Nanobody swaps against an Actinomycetota RNA methyltransferase

The target is an RNA methyltransferase from Actinomycetota.

Target sequence, possibly a single domain: MAYDMQLASRVREIFADGPPVLERAMFGGLAFLVAGKIAVAASAQGGLLVRVGAARAEEIVRTTAARPMQMGERIVRGWVHVDAEHVSSRHQLAEWIDVGIDSATSG

Starting nanobody, numbered sequentially along the chain: QVQLVESGGGLVQPGGSLRLSCAASGFDFSRTSMNWVRQPPGKGLEWVSDILPFTGYTTYADSVEGRFTIIRDNDKKMVYLQMTSLKTEDTAVYYCARGGGPGLPPGDISGLAYEGQGTQVTVSS

Modelled complex:
């Protein structure tokens, strides 16, 4: 199993009324692409991977429950990992997805 | 400069309807979550609803769900609150506010940014 299927289904539901989205099995899970860029991904290790951009990542990690995204021992700059318990509500999930879309479409 | 100008309040009977408007300027409205918050007489601020900028996802306080609808128009930089089935407990000054960011629970008013004077809604028979 390459990603959290229940989380992926919930992400898909949020995108239903949002911008066009493409799904790809990549980036350590199921990636959701907006305008050709990965906005978020349902991680194979659970939780949500969110594109936030390098400029905002430090503040987001400092002020939220998100942590820097890691692939092995490497920190993936501009990305955060939000554990499943912190996207358990539909509102929490929608808000993180909006951050990912903003980052993917604004630059 | 950031401005939020609320309007559309008034005196209405229980069961009636009103639509509030919020005109926004001075910030990137299309990338900002927007909220309605109200202050009943002699009480503190009470969160009402929000709407997210990209997914369009909306959330409501339990006390208004099913009766109120938040709407945004990015082209006009407007947020609306369509209120129906109004009750006396809906009497309050209503404010629109810019959102505080991800990771905050729904209804957390401490992170919101307020710039307007609000609009009075009075529900009385």

Every structure and outcome here comes from comparing computed models, and none is measured.

Design 1. Problem: Does F54->H in the binder's CDR2 weaken or strengthen the predicted association? Solution: It strengthens it. Like phenylalanine, histidine lies against target D98, I101 and D102 and makes a backbone hydrogen bond to D98. Its polar ring adds a hydrogen bond to D102, which probably explains the gain. H54 is carried forward in the running best.

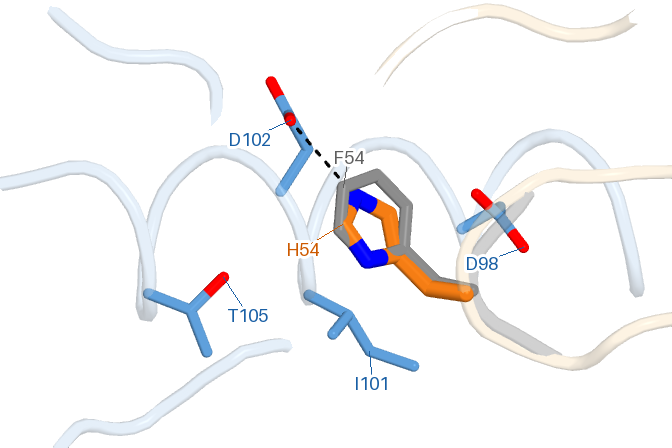
F54->H beside target D98, I101, D102 and T105, with the old side chain gray, the new one orange and target residues blue. The close-ups each come from a single predicted structure, whose polar contacts are dashed; the discussion ignores those that don't recur across predictions.

Design 2. Problem: Does L52->N in CDR2 improve recognition of the target? Solution: No, predicted recognition worsens sharply. Leucine rests on target A94, E95 and D98. The variant cannot be placed reliably on the target, so its contacts are unknown, though losing a nonpolar surface is a plausible cause. L52 stays.

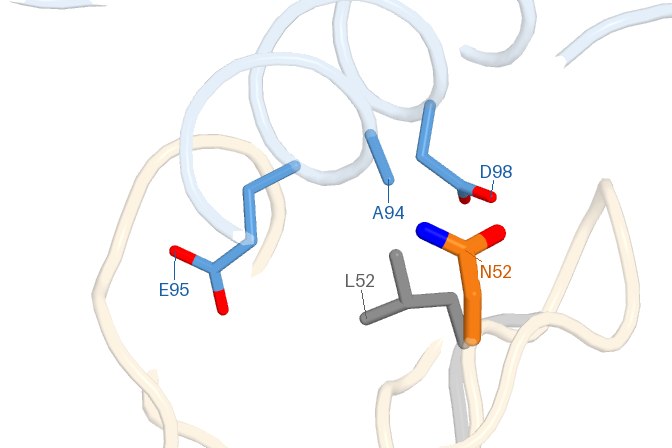
L52->N, with the variant laid onto the earlier design's pose, beside target A94, E95 and D98.

Design 3. Problem: Could T59->I in CDR2 cost the binder some of its grip? Solution: No, the modelled grip stays about as before. Both branched side chains touch target H91, suggesting that this contact does not need threonine's hydroxyl. The running best keeps T59.

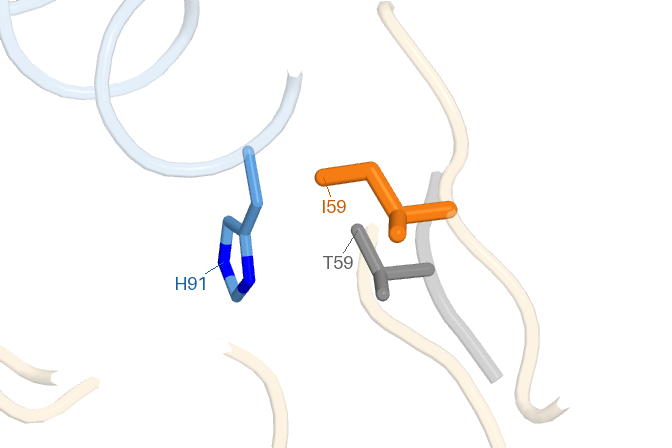
T59->I beside target H91.

Design 4. Problem: Is it correct to say that R31->Q in CDR1 outperforms the running best? Solution: No, it is predicted to bind far less well. Arginine forms a salt bridge with target D102 and a hydrogen bond to S106, whereas neutral glutamine only rests against D102. Binder Y57 also trades a hydrogen bond to target R90 for contact with H91. The lost charge pair is the likeliest cause, and R31 stays.

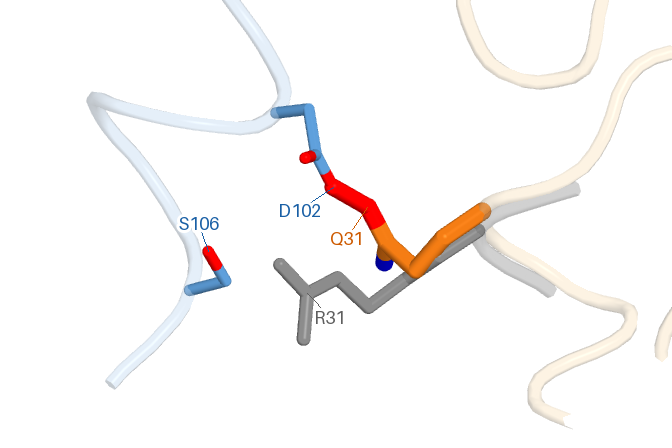
R31->Q beside target D102 and S106.

Design 5. Problem: Is P102->I, in the binder's glycine- and proline-rich stretch, tolerated without loss of affinity? Solution: Yes, predicted affinity is about unchanged. Isoleucine keeps proline's contacts with target W96 and V99 and also reaches I60 and T64. The wider contact brings no evident benefit, and the swap is not kept.

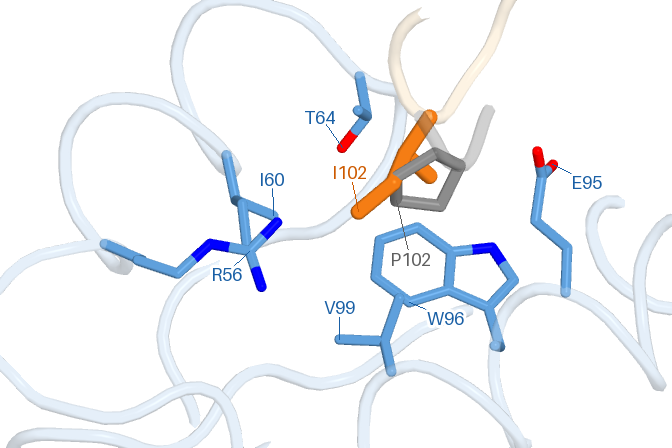
P102->I among target I60, T64, W96 and V99.

Design 6. Problem: Does T55->Y in CDR2 weaken or strengthen the association? Solution: It greatly weakens the computed association. Threonine touches target I14 and hydrogen bonds to D98 through both backbone and side chain. Tyrosine keeps only the backbone bond and lies against G18, D98 and I101. Binder H54 loses contact with target I101, while binder R31 loses its bond to target S106 and nears the target's positive R56. A new backbone bond from binder G103 to target E95 does not compensate. The ring seems too bulky, and T55 stays.

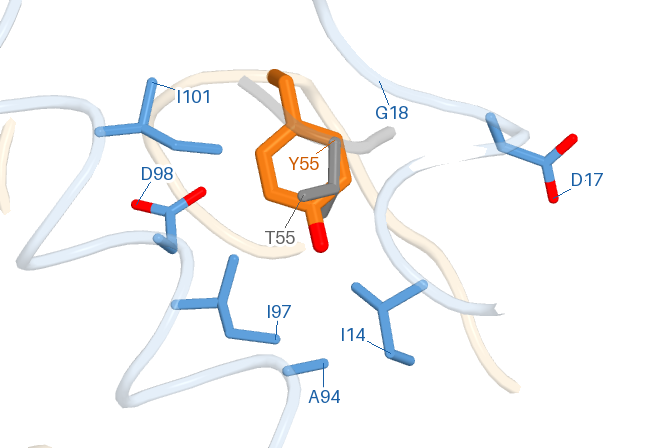
T55->Y among target I14, G18, D98 and I101.

Design 7. Problem: Does S33->K in CDR1 confer improved recognition? Solution: Yes, predicted recognition improves. Serine has no lasting contact with the target, but the longer, positive lysine forms a salt bridge with target E95, which binder P102 now also touches. This apparently outweighs the loss of hydrogen bonds from binder R31 and Y57 to target S106 and R90, respectively. K33 joins H54 in the running best.

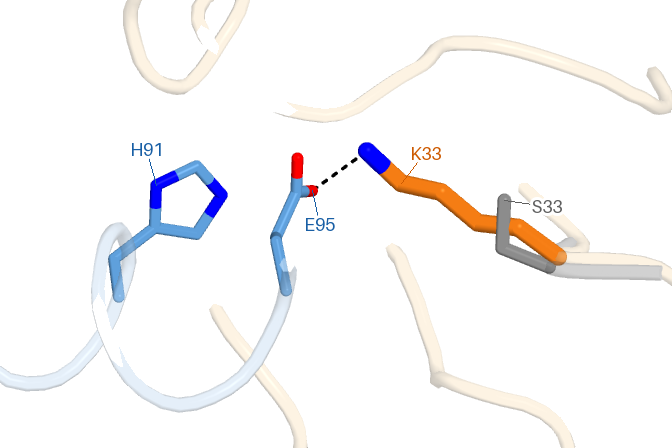
S33->K beside target H91 and E95.

Design 8. Problem: Could P53->Y in CDR2 cost the binder some grip? Solution: Yes, the predicted grip loosens greatly. Proline simply sits against target D98. Tyrosine adds a backbone hydrogen bond there and touches D102, and binder D50 gains a hydrogen bond to target H91. These contacts do not explain the loss; proline may be holding the loop in shape. P53 stays.

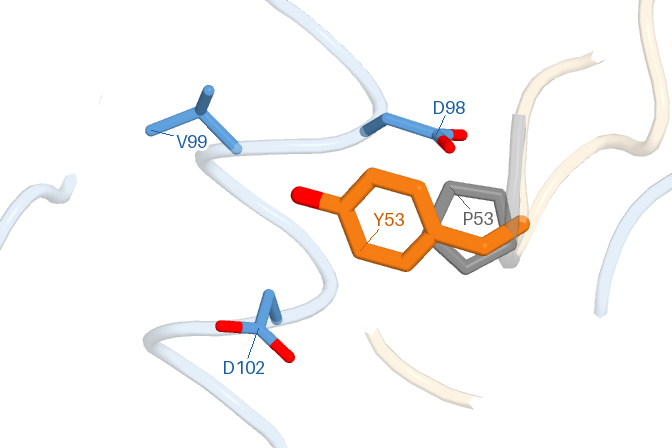
P53->Y beside target D98, V99 and D102.

Design 9. Problem: Does the H54->Y variant in CDR2 outperform the running best? Solution: No, predicted binding is on par. Tyrosine reproduces histidine's contacts with target D98, I101 and D102, including the hydrogen bond to D102, so either polar ring seems to serve. Binder R31 regains its bond to target S106, while binder Y57 loses contact with target I14. H54 is retained.

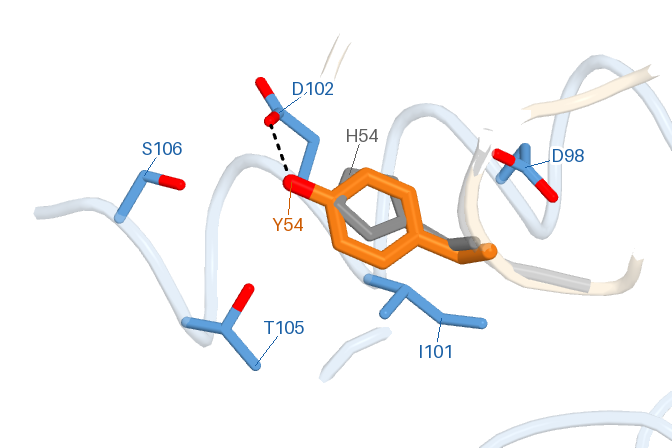
H54->Y beside target D98, I101, D102 and S106.

Design 10. Problem: With K33 now in the binder, is P102->I tolerated without loss of affinity? Solution: Yes, computed affinity is again about unchanged. Isoleucine keeps target W96 and V99 and exchanges contact with E95 for I60, while binder G103 gains a backbone hydrogen bond to target E95. The changes appear to balance, and P102 stays.

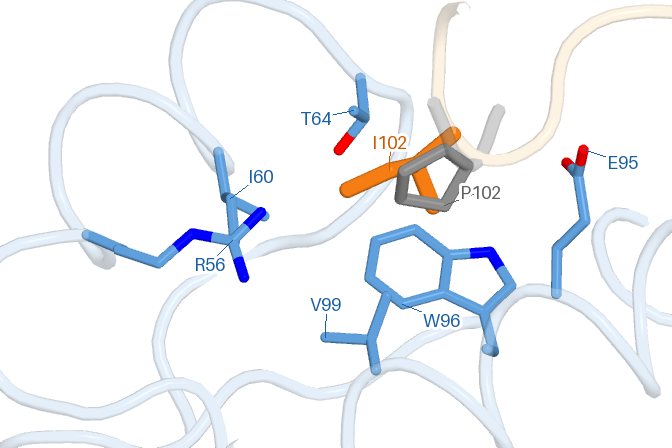
P102->I among target I60, E95, W96 and V99.

Design 11. Problem: Does R31->N in CDR1 weaken or strengthen the association? Solution: It is predicted to weaken it greatly. Arginine's salt bridge with target D102 gives way to a glancing contact, and binder Y57 loses touch with target I14. As with glutamine, the result suggests that this site needs a long, positive side chain. R31 stays.

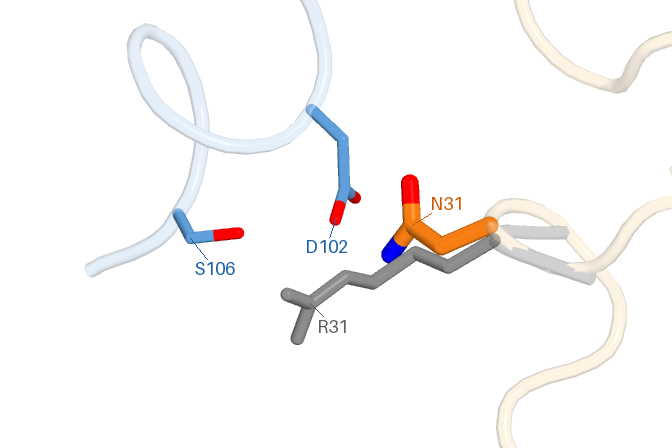
R31->N beside target D102 and S106.

Design 12. Problem: Does L52->Y in CDR2 improve recognition? Solution: No, modelled recognition is far worse. Tyrosine keeps leucine's contacts with target A94, E95 and D98 and adds hydrogen bonds to H91 and E95; binder D50 also bonds to target H91. However, binder H54 and T55 both lose their backbone bonds to target D98. The larger ring probably pries the loop off that anchor, and L52 stays.

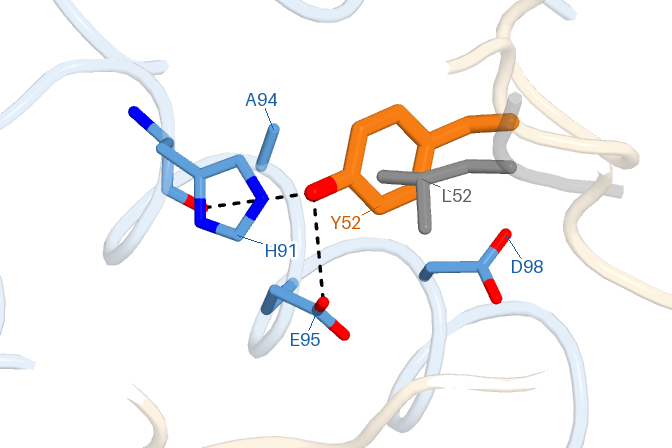
L52->Y among target H91, A94, E95 and D98.

Design 13. Problem: Could P53->T in CDR2 cost the binder some of its hold? Solution: Yes, the predicted hold is much looser. Where proline only touches target D98, threonine hydrogen bonds to it through backbone and side chain, but binder T55 loses its own side-chain bond to that aspartate. A less rigid loop may be responsible. The swap is dropped.

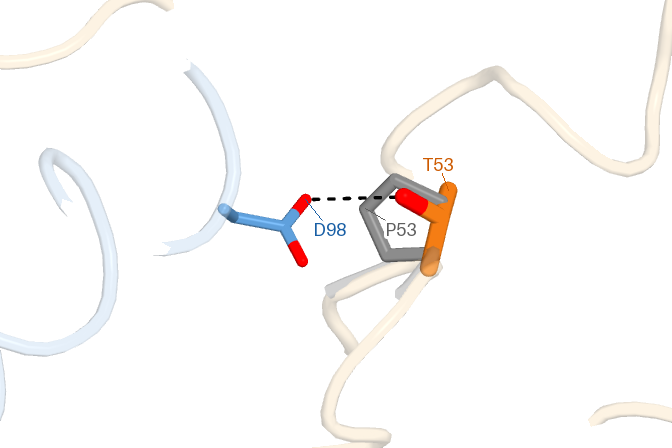
P53->T beside target D98.

Design 14. Problem: Is it correct to say that P53->K in CDR2 outperforms the running best? Solution: No, its predicted binding falls far short. Lysine replaces proline's simple contact with a salt bridge and a backbone bond to target D98, and touches D102. Binder R31 gains hydrogen bonds to target T105 and the D102 backbone, yet binder T55 again loses its side-chain bond to target D98. Tyrosine fares badly here without that loss, so proline's shape is the likelier common factor. P53 stays.

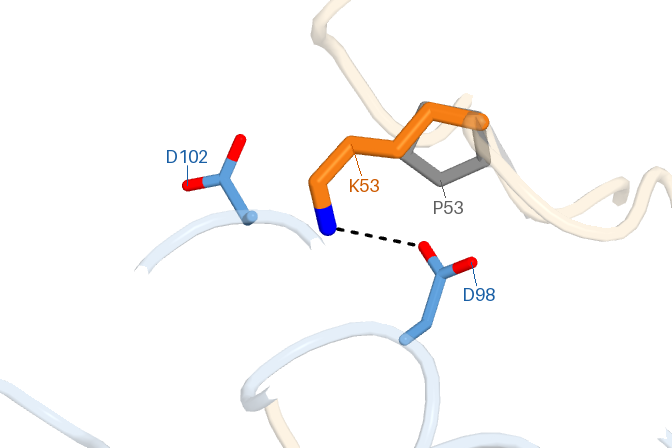
P53->K beside target D98 and D102.

Design 15. Problem: Is T55->D in CDR2 tolerated without loss of affinity? Solution: No, much of the predicted affinity is lost. Aspartate keeps the contact with target I14 and the backbone bond to D98, but puts a negative charge beside D98 where threonine offers a hydrogen bond. Repulsion probably outweighs the restored bond from binder R31 to target S106. T55 stays.

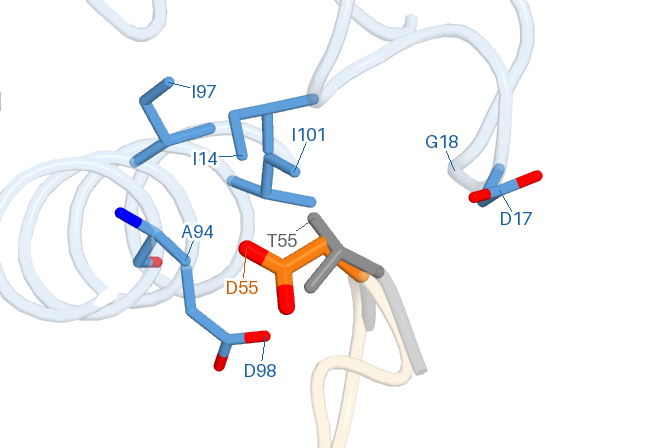
T55->D among target I14, D17, D98 and I101.

Design 16. Problem: Does the binder swap P102->H weaken or strengthen the association? Solution: It weakens the modelled association. Proline nestles against target E95, W96 and V99, whereas histidine only grazes R56, I60 and T64. The larger, polar ring seems a poor fit for the patch that proline covers. P102 stays.

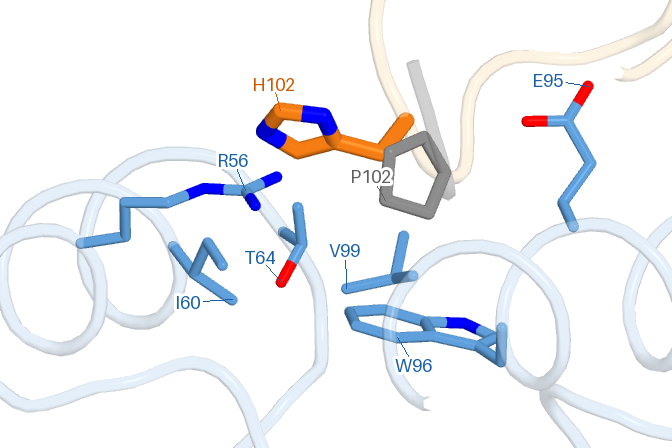
P102->H among target R56, I60, T64, E95, W96 and V99.

Design 17. Problem: Does Y57->V in CDR2 confer improved recognition? Solution: Yes, predicted recognition improves. Valine touches the same target residues as tyrosine, I14, R90 and A94, so the contacts do not explain the gain. A compact nonpolar side chain may simply fit more easily. V57 joins K33 and H54 in the running best.

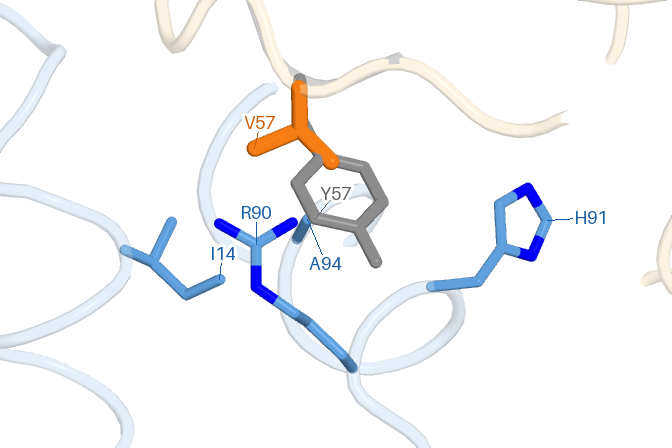
Y57->V among target I14, R90, H91 and A94.

Design 18. Problem: Could P102->A cost the binder some grip? Solution: No, the computed grip stays about as before. Alanine keeps proline's contacts with target E95 and W96 but loses V99. Proline's ring thus seems dispensable here if the side chain remains nonpolar. The swap is not carried forward.

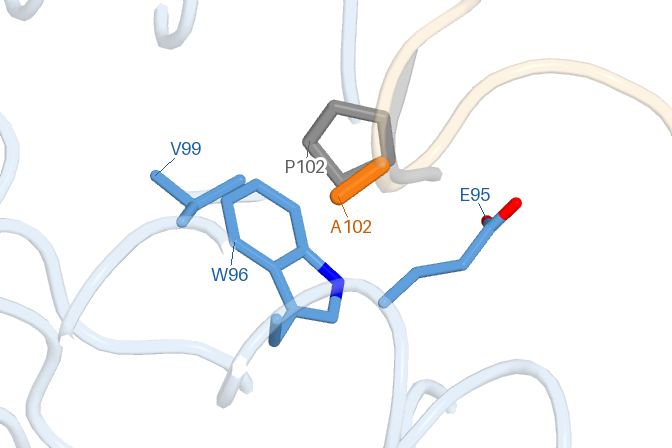
P102->A beside target E95, W96 and V99.

Design 19. Problem: Does the H54->K variant in CDR2 outperform the running best? Solution: No, it underperforms in predicted binding. Lysine keeps histidine's contacts with target D98, I101 and D102 and turns the hydrogen bond to D102 into a salt bridge. Binder R31 regains its bond to target S106 and binder T55 settles against target D98, but binder V57 loses target R90. A flexible chain may fill this site less well than a ring. H54 stays.

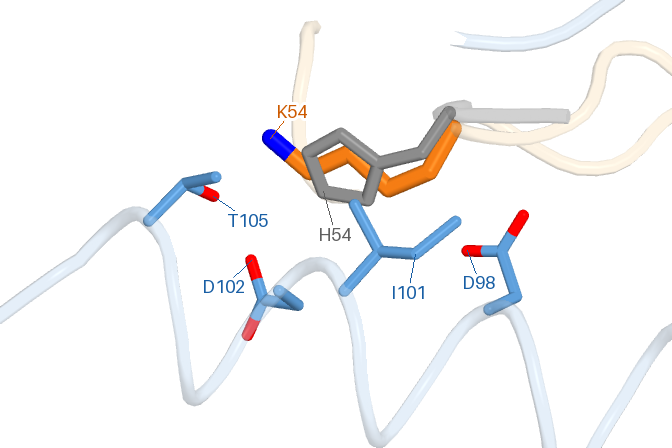
H54->K beside target D98, I101, D102 and T105.

The best design overall combines S33->K, F54->H and Y57->V. It is predicted to bind far better than the starting nanobody, and its interface is modelled with confidence.

Final sequence: QVQLVESGGGLVQPGGSLRLSCAASGFDFSRTKMNWVRQPPGKGLEWVSDILPHTGVTTYADSVEGRFTIIRDNDKKMVYLQMTSLKTEDTAVYYCARGGGPGLPPGDISGLAYEGQGTQVTVSS

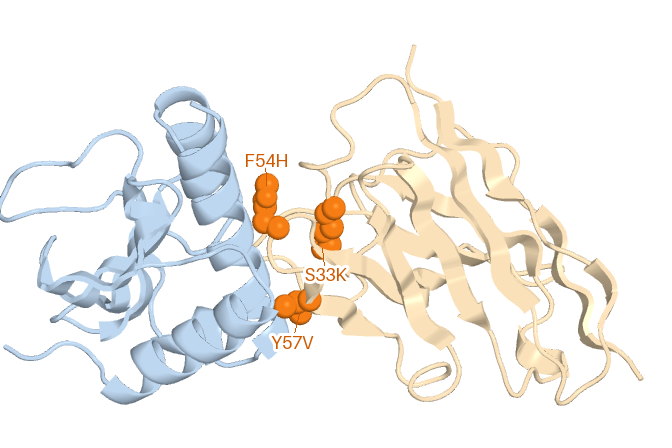
The whole final complex, with the target pale blue, the binder pale orange and the side chains that differ from the start as orange spheres.

The predictions favor a binder that complements the target's acidic helix at E95, D98 and D102. In CDR1 they favor long, positive side chains, with binder R31 pairing with target D102 and binder K33 with target E95. CDR2 anchors on target D98 and does best with leucine at 52, proline at 53, a hydrogen-bonding ring such as histidine or tyrosine at 54, and threonine at 55. Compact valine is preferred to tyrosine at binder position 57. Binder position 59 accepts threonine or isoleucine, and 102 accepts nonpolar proline, alanine or isoleucine against target W96.

The predictions disfavor removing the binder's charge at 31, replacing its proline at 53, or placing asparagine at 52, tyrosine at 52 or 55, aspartate at 55, lysine at 54 or histidine at 102. Extra hydrogen bonds and salt bridges appear to be a poor trade when they disturb the way CDR2 sits on target D98.